# Design review: an antibody Fv against an archaeal uL30-like protein

The binder covered a helix and nearby loops and strands on the large ribosomal subunit protein uL30-like ferredoxin-like fold domain-containing protein from Candidatus Pacearchaeota. This surface mixed charged, polar and hydrophobic side chains.

Target sequence: MIAVIRIKGQVKVRRDFEDTLNRLRLKKKYSCIVIENPKKEELGMIEKVRDFVAFGEIDSETYKKLIEARGKFSKSKTHFRLHPPRKGIESKKHFGVGKGVLGNNGKEINKLIMRML

Starting Fv: VH: EVQLLESGGGLVQPGGSLRLSCAASGLTYDFDAYTWVRQAPGKGLEWVSGIIRVLGLTYYADSVKGRFTISRDNSKNTLYLQMNSLRAEDTAVYYCAKASLDNFAIDYWGQGTLVTVSS VL: DIQMTQSPSSLSASVGDRVTITCRSSQGINNDLAWYQQKPEKAPQSLIYAASNRPSGVPSRFSGSGSGTDFTLTISNLQPEDFATYYCQQSEVLLLTFGGGTKVEIK

Structure prediction before any mutation:
Amino acid sequence: MIAVIRIKGQVKVRRDFEDTLNRLRLKKKYSCIVIENPKKEELGMIEKVRDFVAFGEIDSETYKKLIEARGKFSKSKTHFRLHPPRKGIESKKHFGVGKGVLGNNGKEINKLIMRML
Amino acid sequence: EVQLLESGGGLVQPGGSLRLSCAASGLTYDFDAYTWVRQAPGKGLEWVSGIIRVLGLTYYADSVKGRFTISRDNSKNTLYLQMNSLRAEDTAVYYCAKASLDNFAIDYWGQGTLVTVSS
Amino acid sequence: DIQMTQSPSSLSASVGDRVTITCRSSQGINNDLAWYQQKPEKAPQSLIYAASNRPSGVPSRFSGSGSGTDFTLTISNLQPEDFATYYCQQSEVLLLTFGGGTKVEIK
């Protein structure tokens, strides 16, 4: 089960990236999707926009808390609106570089989500 | 030509641990997945775990989740399966396999390595 | 999870026969189905991908068809070397699943 969070906003985003983000239902900054069993097309879309998003493996505990905190407006329980992360992030840097979060965060995505609830 | 060679199988007691390795050669840069598929004696094929090569995302069958960990060493083109809390039902031949993400079909198989979990 | 139901579980046929193996998925998988051949004591080998495509080196007597939920592998002009177990596999989603297998006996 993976979570994908849009980190970069809509300003000056190339049309093909914005179209791909929209197909993933990541229309706004800090939108989050959860995919239990991704299709090959979904993986290809995540790869295309990997410089605009943070992604990683969400565990069942974090998913439950995500639903409890943000799920009242998500009928499918697969799309969520998150708050800006407490204590900030470096929105232009990848995970592993300072406070960067872009790309694969592995299991650290759970801590990032908890900061954004 | 892609070649996959498994190693690390053997006999282990229930509750024990074992690490399988898969040496890969002939790889090109592709958007692909490496997987482990197992086959219990006299039984069918069961997908165990996979890693998406470019994204680094990992996936597990429910039967092994929390006990098995897939990983890779990009510098050595080696895939690993760390198996902990082993059970008798984990007894199988374990195949390393490569799947293209264009169709998720397995296009290359290793020869397999036998894991036996018994008292 | 997508369950794959394969039938028959075994069959017997003579050299030269045309045999048909079926695979049904629990939900629509478009054409994202693969077939594998496994001979005794050997690793599986790719036979068909994307429901109907043969990889290089696979004899033309093997053909795949179907889409959605119902898929068929056909072996025309069965040969002695076709004694094997055949597996289908859905390739639509990452939690890959296999059919139960079909053992083909030549007699």

On the target, loop residues N37, P38 and K39 led into the helix bearing K40, L43 and E47. Strand residues I2 and F55 and loop residues R50 and N104 completed the site. Numbering is sequential along each chain rather than by an antibody scheme, and binder residues are labelled VH or VL.

Nothing was measured: every structure was computed, and every outcome reflects a prediction of interface quality. Each trial was built on and compared with the best design up to that point, called the reference.

## Trial 1: VL D32G

With VL D32G, predicted binding was stronger. The starting Fv had no reliable placement on the target, whereas the mutant settled with this CDR-L1 glycine just grazing target K40. Glycine removes a charge and frees the backbone, but so faint a contact did not explain the gain. The mutant became the reference.

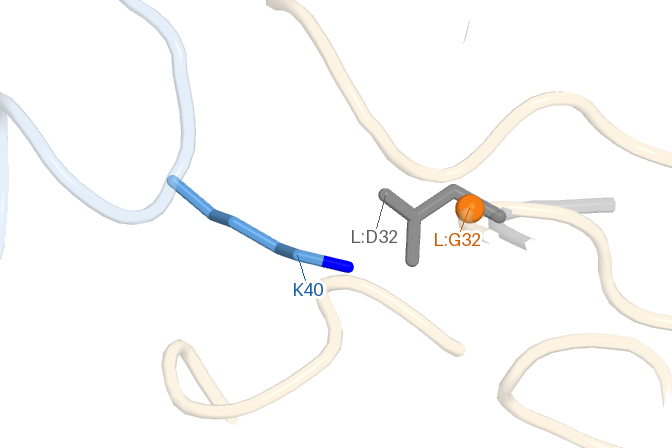
VL D32G is shown with target K40, with the old side chain in gray, the new residue in orange and the target in blue. Dashes in these pictures mark polar contacts in a single prediction; the text counts only contacts that most of the models share.

## Trial 2: VH D102E

VH D102E left predicted affinity about the same. Aspartate and glutamate at this CDR-H3 position both only brushed target K40, so the extra methylene apparently found nothing useful to reach. The reference was kept.

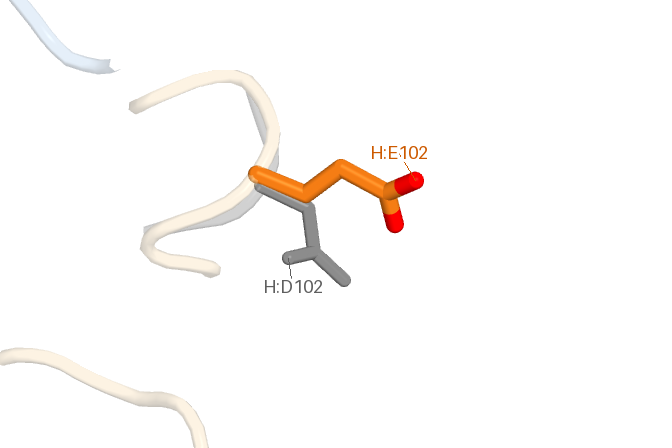
VH D102E is shown, with no target residue near enough to draw.

## Trial 3: VL E92Y

VL E92Y made a poorer predicted binder and was not retained. The CDR-L3 glutamate had formed a salt bridge and a backbone-to-backbone hydrogen bond with target K40, although it lay near the like charge of target E41. With tyrosine, the binding mode became uncertain. In this background, the charge pair may have been needed to locate the Fv.

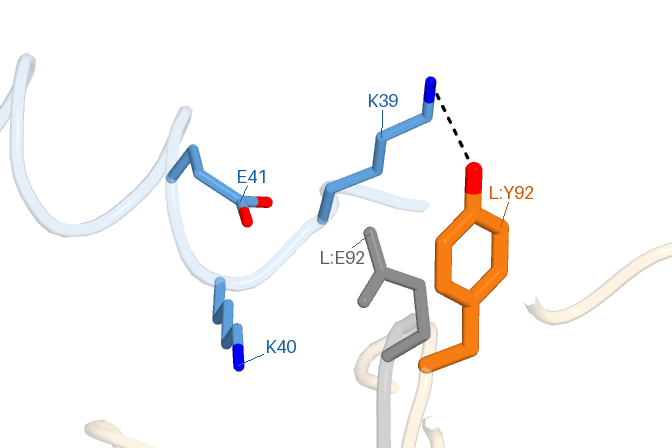
VL E92Y is shown with target K39, K40 and E41.

## Trial 4: VH D102E + VL G32D + VL L94Y

VH D102E + VL G32D + VL L94Y scored far below the reference and was discarded. The first two positions had only skimmed target K40. VL L94 in CDR-L3, however, had rested against target P38 and L43 and shared a main-chain hydrogen bond with that proline. No dependable complex emerged. The leucine's loss was the likeliest cause, though this trial did not isolate it.

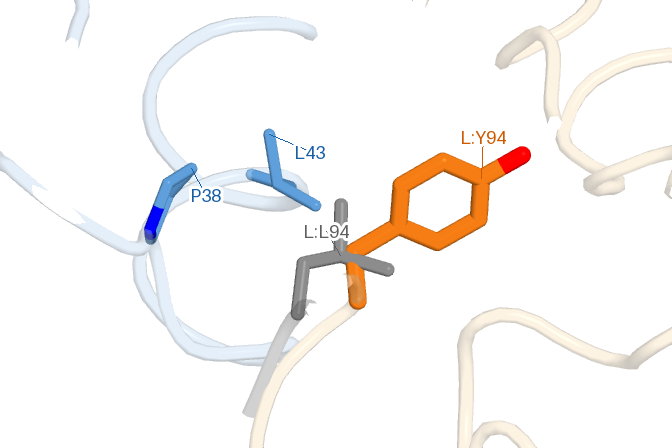
VL L94Y is shown with target P38 and L43.

## Trial 5: VL L94Y

VL L94Y alone was predicted to diminish binding sharply, and the reference stood. This single change sufficed to leave the Fv without a clear docking position. Leucine's compact, branched side chain suited the nonpolar surface of target P38 and L43. A larger, polar-tipped ring probably fitted badly there and may have displaced the backbone hydrogen bond.

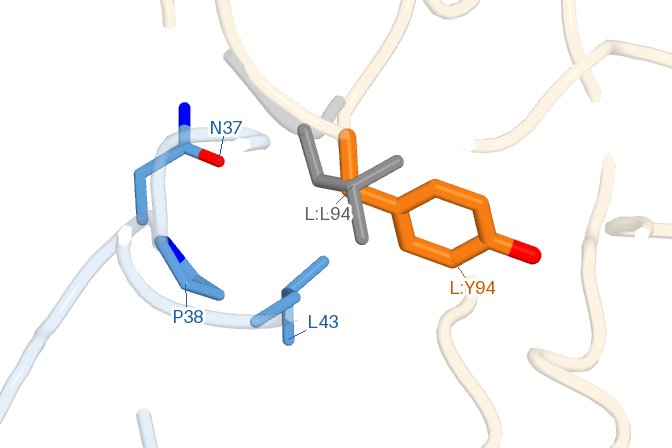
VL L94Y is shown with target N37, P38 and L43.

## Trial 6: VH V54I + VH L101F + VL L94Y

For VH V54I + VH L101F + VL L94Y, predicted affinity was lower. In the reference, VH V54 in CDR-H2 lay against target E47 and R50, while VH L101 in CDR-H3 scarcely reached target K40. The mutant could not be placed reliably. The tyrosine could account for that, leaving the roles of the two enlarged VH residues unresolved. None of the three was kept.

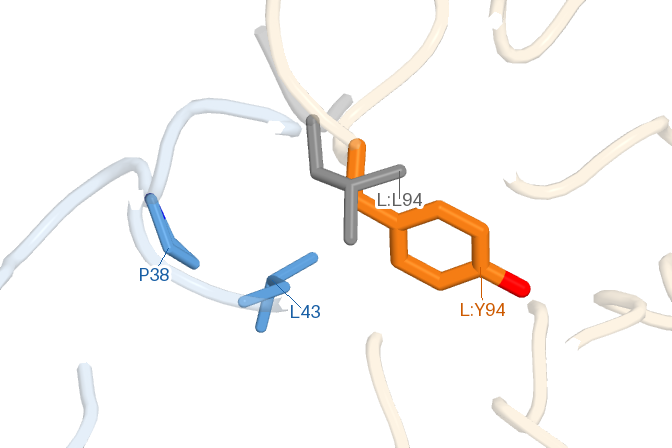
VL L94Y appears beside target P38 and L43.

## Trial 7: VH L55I + VH F104Q + VL N31Y

After VH L55I + VH F104Q + VL N31Y, predicted binding was much weaker. VH L55 in CDR-H2 had nestled against target I46, E47 and F55, with a backbone hydrogen bond to target N104. VH F104 in CDR-H3 had covered target K39, K40 and L43, while VL N31 in CDR-L1 was peripheral.

No convincing complex remained, and the set was dropped. Reshaping one hydrophobic contact and making another polar plausibly did the damage, but the effects could not be separated.

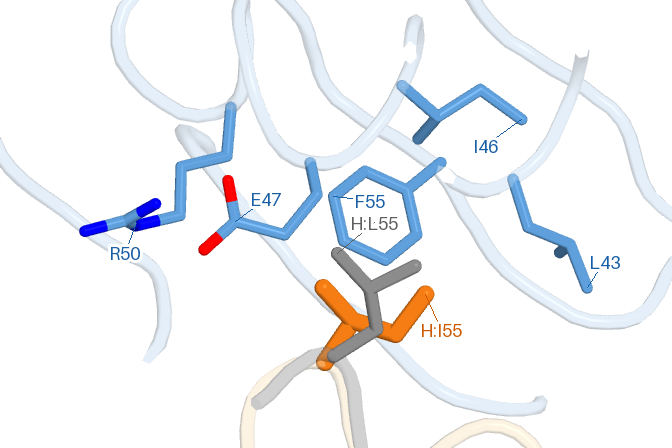
VH L55I is shown with target L43, I46, E47, R50 and F55.

## Trial 8: VH D102L

VH D102L scored below the reference and was set aside. The aspartate had made only marginal contact with target K40, yet with leucine the placement became uncertain. Because glutamate had been tolerated, this position may favor an acidic or water-compatible side chain near the target's lysines. Direct contacts did not settle the matter.

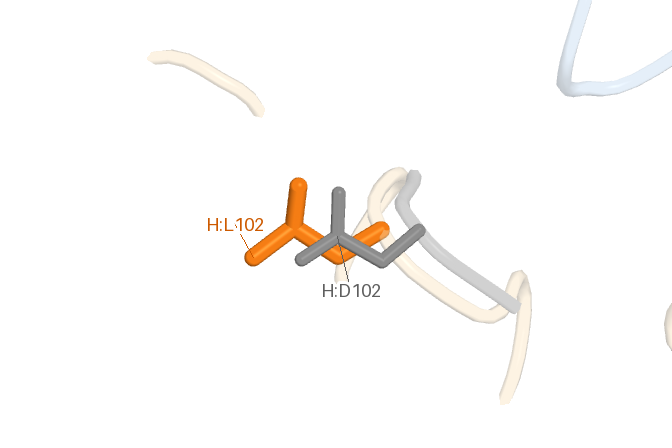
VH D102L is shown, with no target residue within drawing range.

## Trial 9: VH F31R + VL G32D + VL E92Y

VH F31R + VL G32D + VL E92Y was predicted to boost binding and became the reference. In CDR-H1, VH F31 had leaned on target G44 and E47, and the arginine now formed a salt bridge with that glutamate. The restored VL D32 paired with target K40, despite the like charge of target E41 nearby. VL Y92 gave up the glutamate's bonds to target K40 and instead lay along target K39, hydrogen bonding to it.

Elsewhere, VH I52 and VH L101 gained contact with target L43, and VL L94 gained a backbone hydrogen bond to target N37. VH V54 lost contact with target R50, as did VH L55 with target I46.

Both VL residues had looked unfavorable in earlier backgrounds. The aspartate may have taken over the charge pairing and freed the tyrosine to engage the neighboring lysine, but no single mutation could be credited.

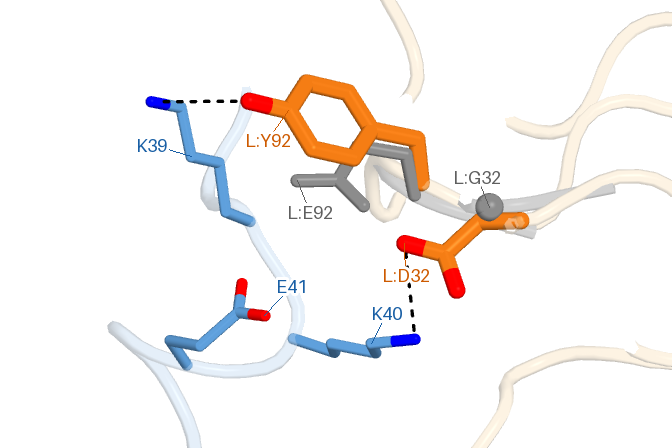
VL E92Y and VL G32D are shown with target K39, K40 and E41.

## Trial 10: VH A33V

VH A33V produced a better predicted binder and was carried forward. Neither residue at this CDR-H1 position touched the target consistently, so contacts did not explain the gain. The larger, branched valine may have steadied the surrounding loops.

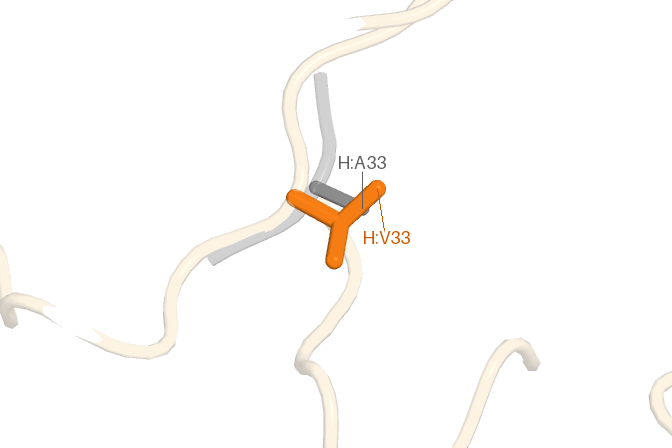
VH A33V is shown, with no target residue close enough to include.

## Trial 11: VH V54I + VH D102E + VL V93S

With VH V54I + VH D102E + VL V93S, predicted binding was weaker, so the reference was unchanged. VH I54 kept contact with target E47 and added target R50, while VH E102 stayed marginal. In CDR-L3, serine exchanged valine's packing against target N37 and K39 for a hydrogen bond to the asparagine. That bond may not have repaid the lost nonpolar contact, although the serine was not tested alone.

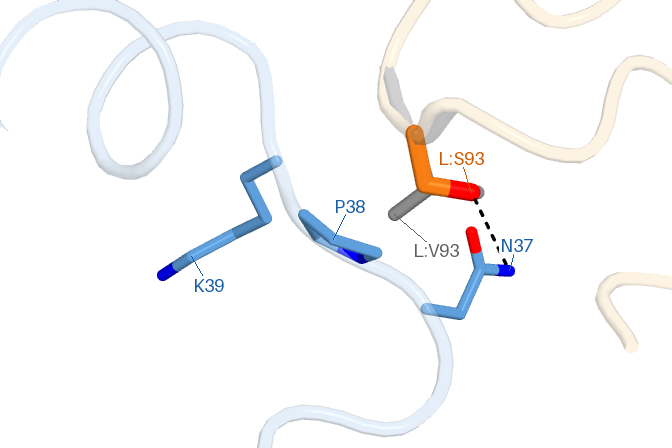
VL V93S is shown with target N37, P38 and K39.

## Trial 12: VH L101F + VH N103D + VL V93S

VH L101F + VH N103D + VL V93S had lower predicted affinity and was not adopted. The phenylalanine extended leucine's contact with target L43 to G44 and E47. VH D103 in CDR-H3 just reached target K40, where asparagine had lacked a steady partner. VH L55 also gained contact with target L43, and VL Y92 gained a main-chain hydrogen bond with target K40.

VL S93 again traded packing for a hydrogen bond to target N37. Its presence in both this decline and the previous one made it a suspect, without proving it responsible.

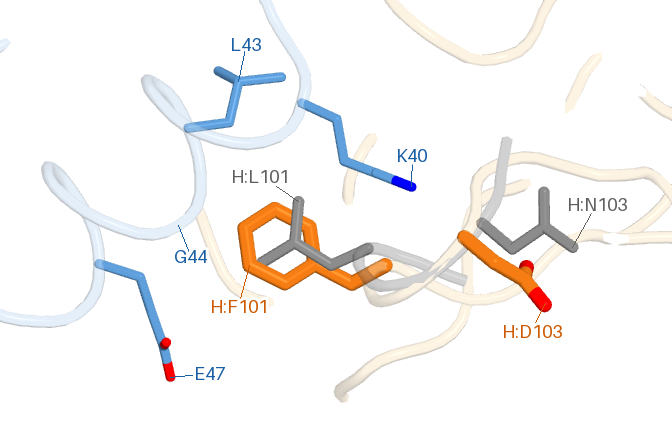
VH L101F and VH N103D are shown with target K40, L43, G44 and E47.

## Trial 13: VH L101F

VH L101F alone scored about level with the reference, which was retained. The ring again spanned target L43, G44 and E47, and the gains at VH L55 and VL Y92 recurred. VH V54 added a backbone hydrogen bond to target R50, but VL L94 and VL L95 lost theirs to target N37. Gains around the helix may thus have been offset at the loop. The result also pointed to the other two mutations as the likelier liabilities in trial 12.

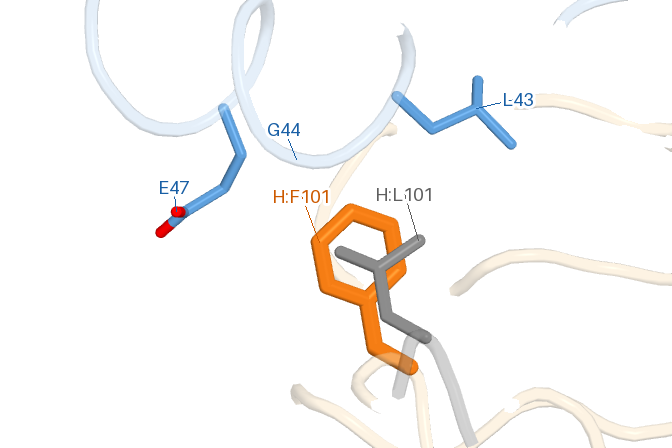
VH L101F is shown with target L43, G44 and E47.

## Trial 14: VH D102E

VH D102E, repeated in the newer background, left predicted binding essentially unchanged. Either acid remained at the fringe of target K40, and a new contact between VH L57 and target G56 brought no evident benefit. The mutation was not kept.

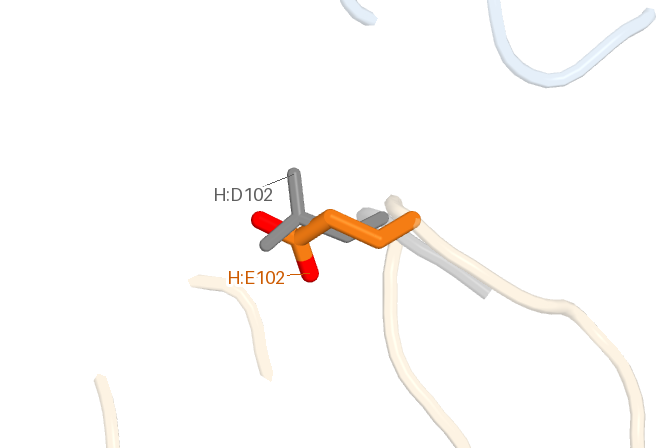
VH D102E appears without target residues, none being near enough to draw.

## The final design

The best design came from trial 10 and scored far above the start, with a confidently modelled interface. It carried VH F31R + VH A33V + VL E92Y, with VL D32 back to its original identity.

Final Fv: VH: EVQLLESGGGLVQPGGSLRLSCAASGLTYDRDVYTWVRQAPGKGLEWVSGIIRVLGLTYYADSVKGRFTISRDNSKNTLYLQMNSLRAEDTAVYYCAKASLDNFAIDYWGQGTLVTVSS VL: DIQMTQSPSSLSASVGDRVTITCRSSQGINNDLAWYQQKPEKAPQSLIYAASNRPSGVPSRFSGSGSGTDFTLTISNLQPEDFATYYCQQSYVLLLTFGGGTKVEIK

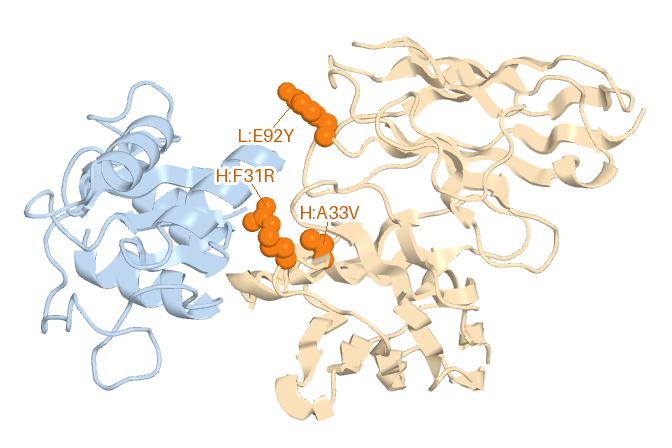
The whole final complex is shown with the target in pale blue, the binder in pale orange and side chains that differ from the start as orange spheres.

## What the target wants from a binder

The predictions favored a hydrophobic center with charge pairs beside it. VH I52, VH L101, VH F104 and VL L94 gathered around target L43, while VH L55 and VH L57 covered target F55, the latter also reaching target I2. Basic VH R31 met target E47, and acidic VL D32 met target K40. Every improved design offered that lysine an acidic partner.

Along the target's N37 to K39 loop, the preferred arrangement combined packing from VL Y92 and VL V93 with backbone hydrogen bonds involving VL L94 and VL L95. Valine was favored over alanine at VH 33 despite having no steady contact.

The predictions argued most directly against tyrosine at VL 94, leucine at VH 102 and removing the acidic partner of target K40 without a replacement. Serine at VL 93 and changes to VH L55 or VH F104 were disfavored only in combinations. A larger ring at VH 101 or a longer acid at VH 102 offered no predicted advantage.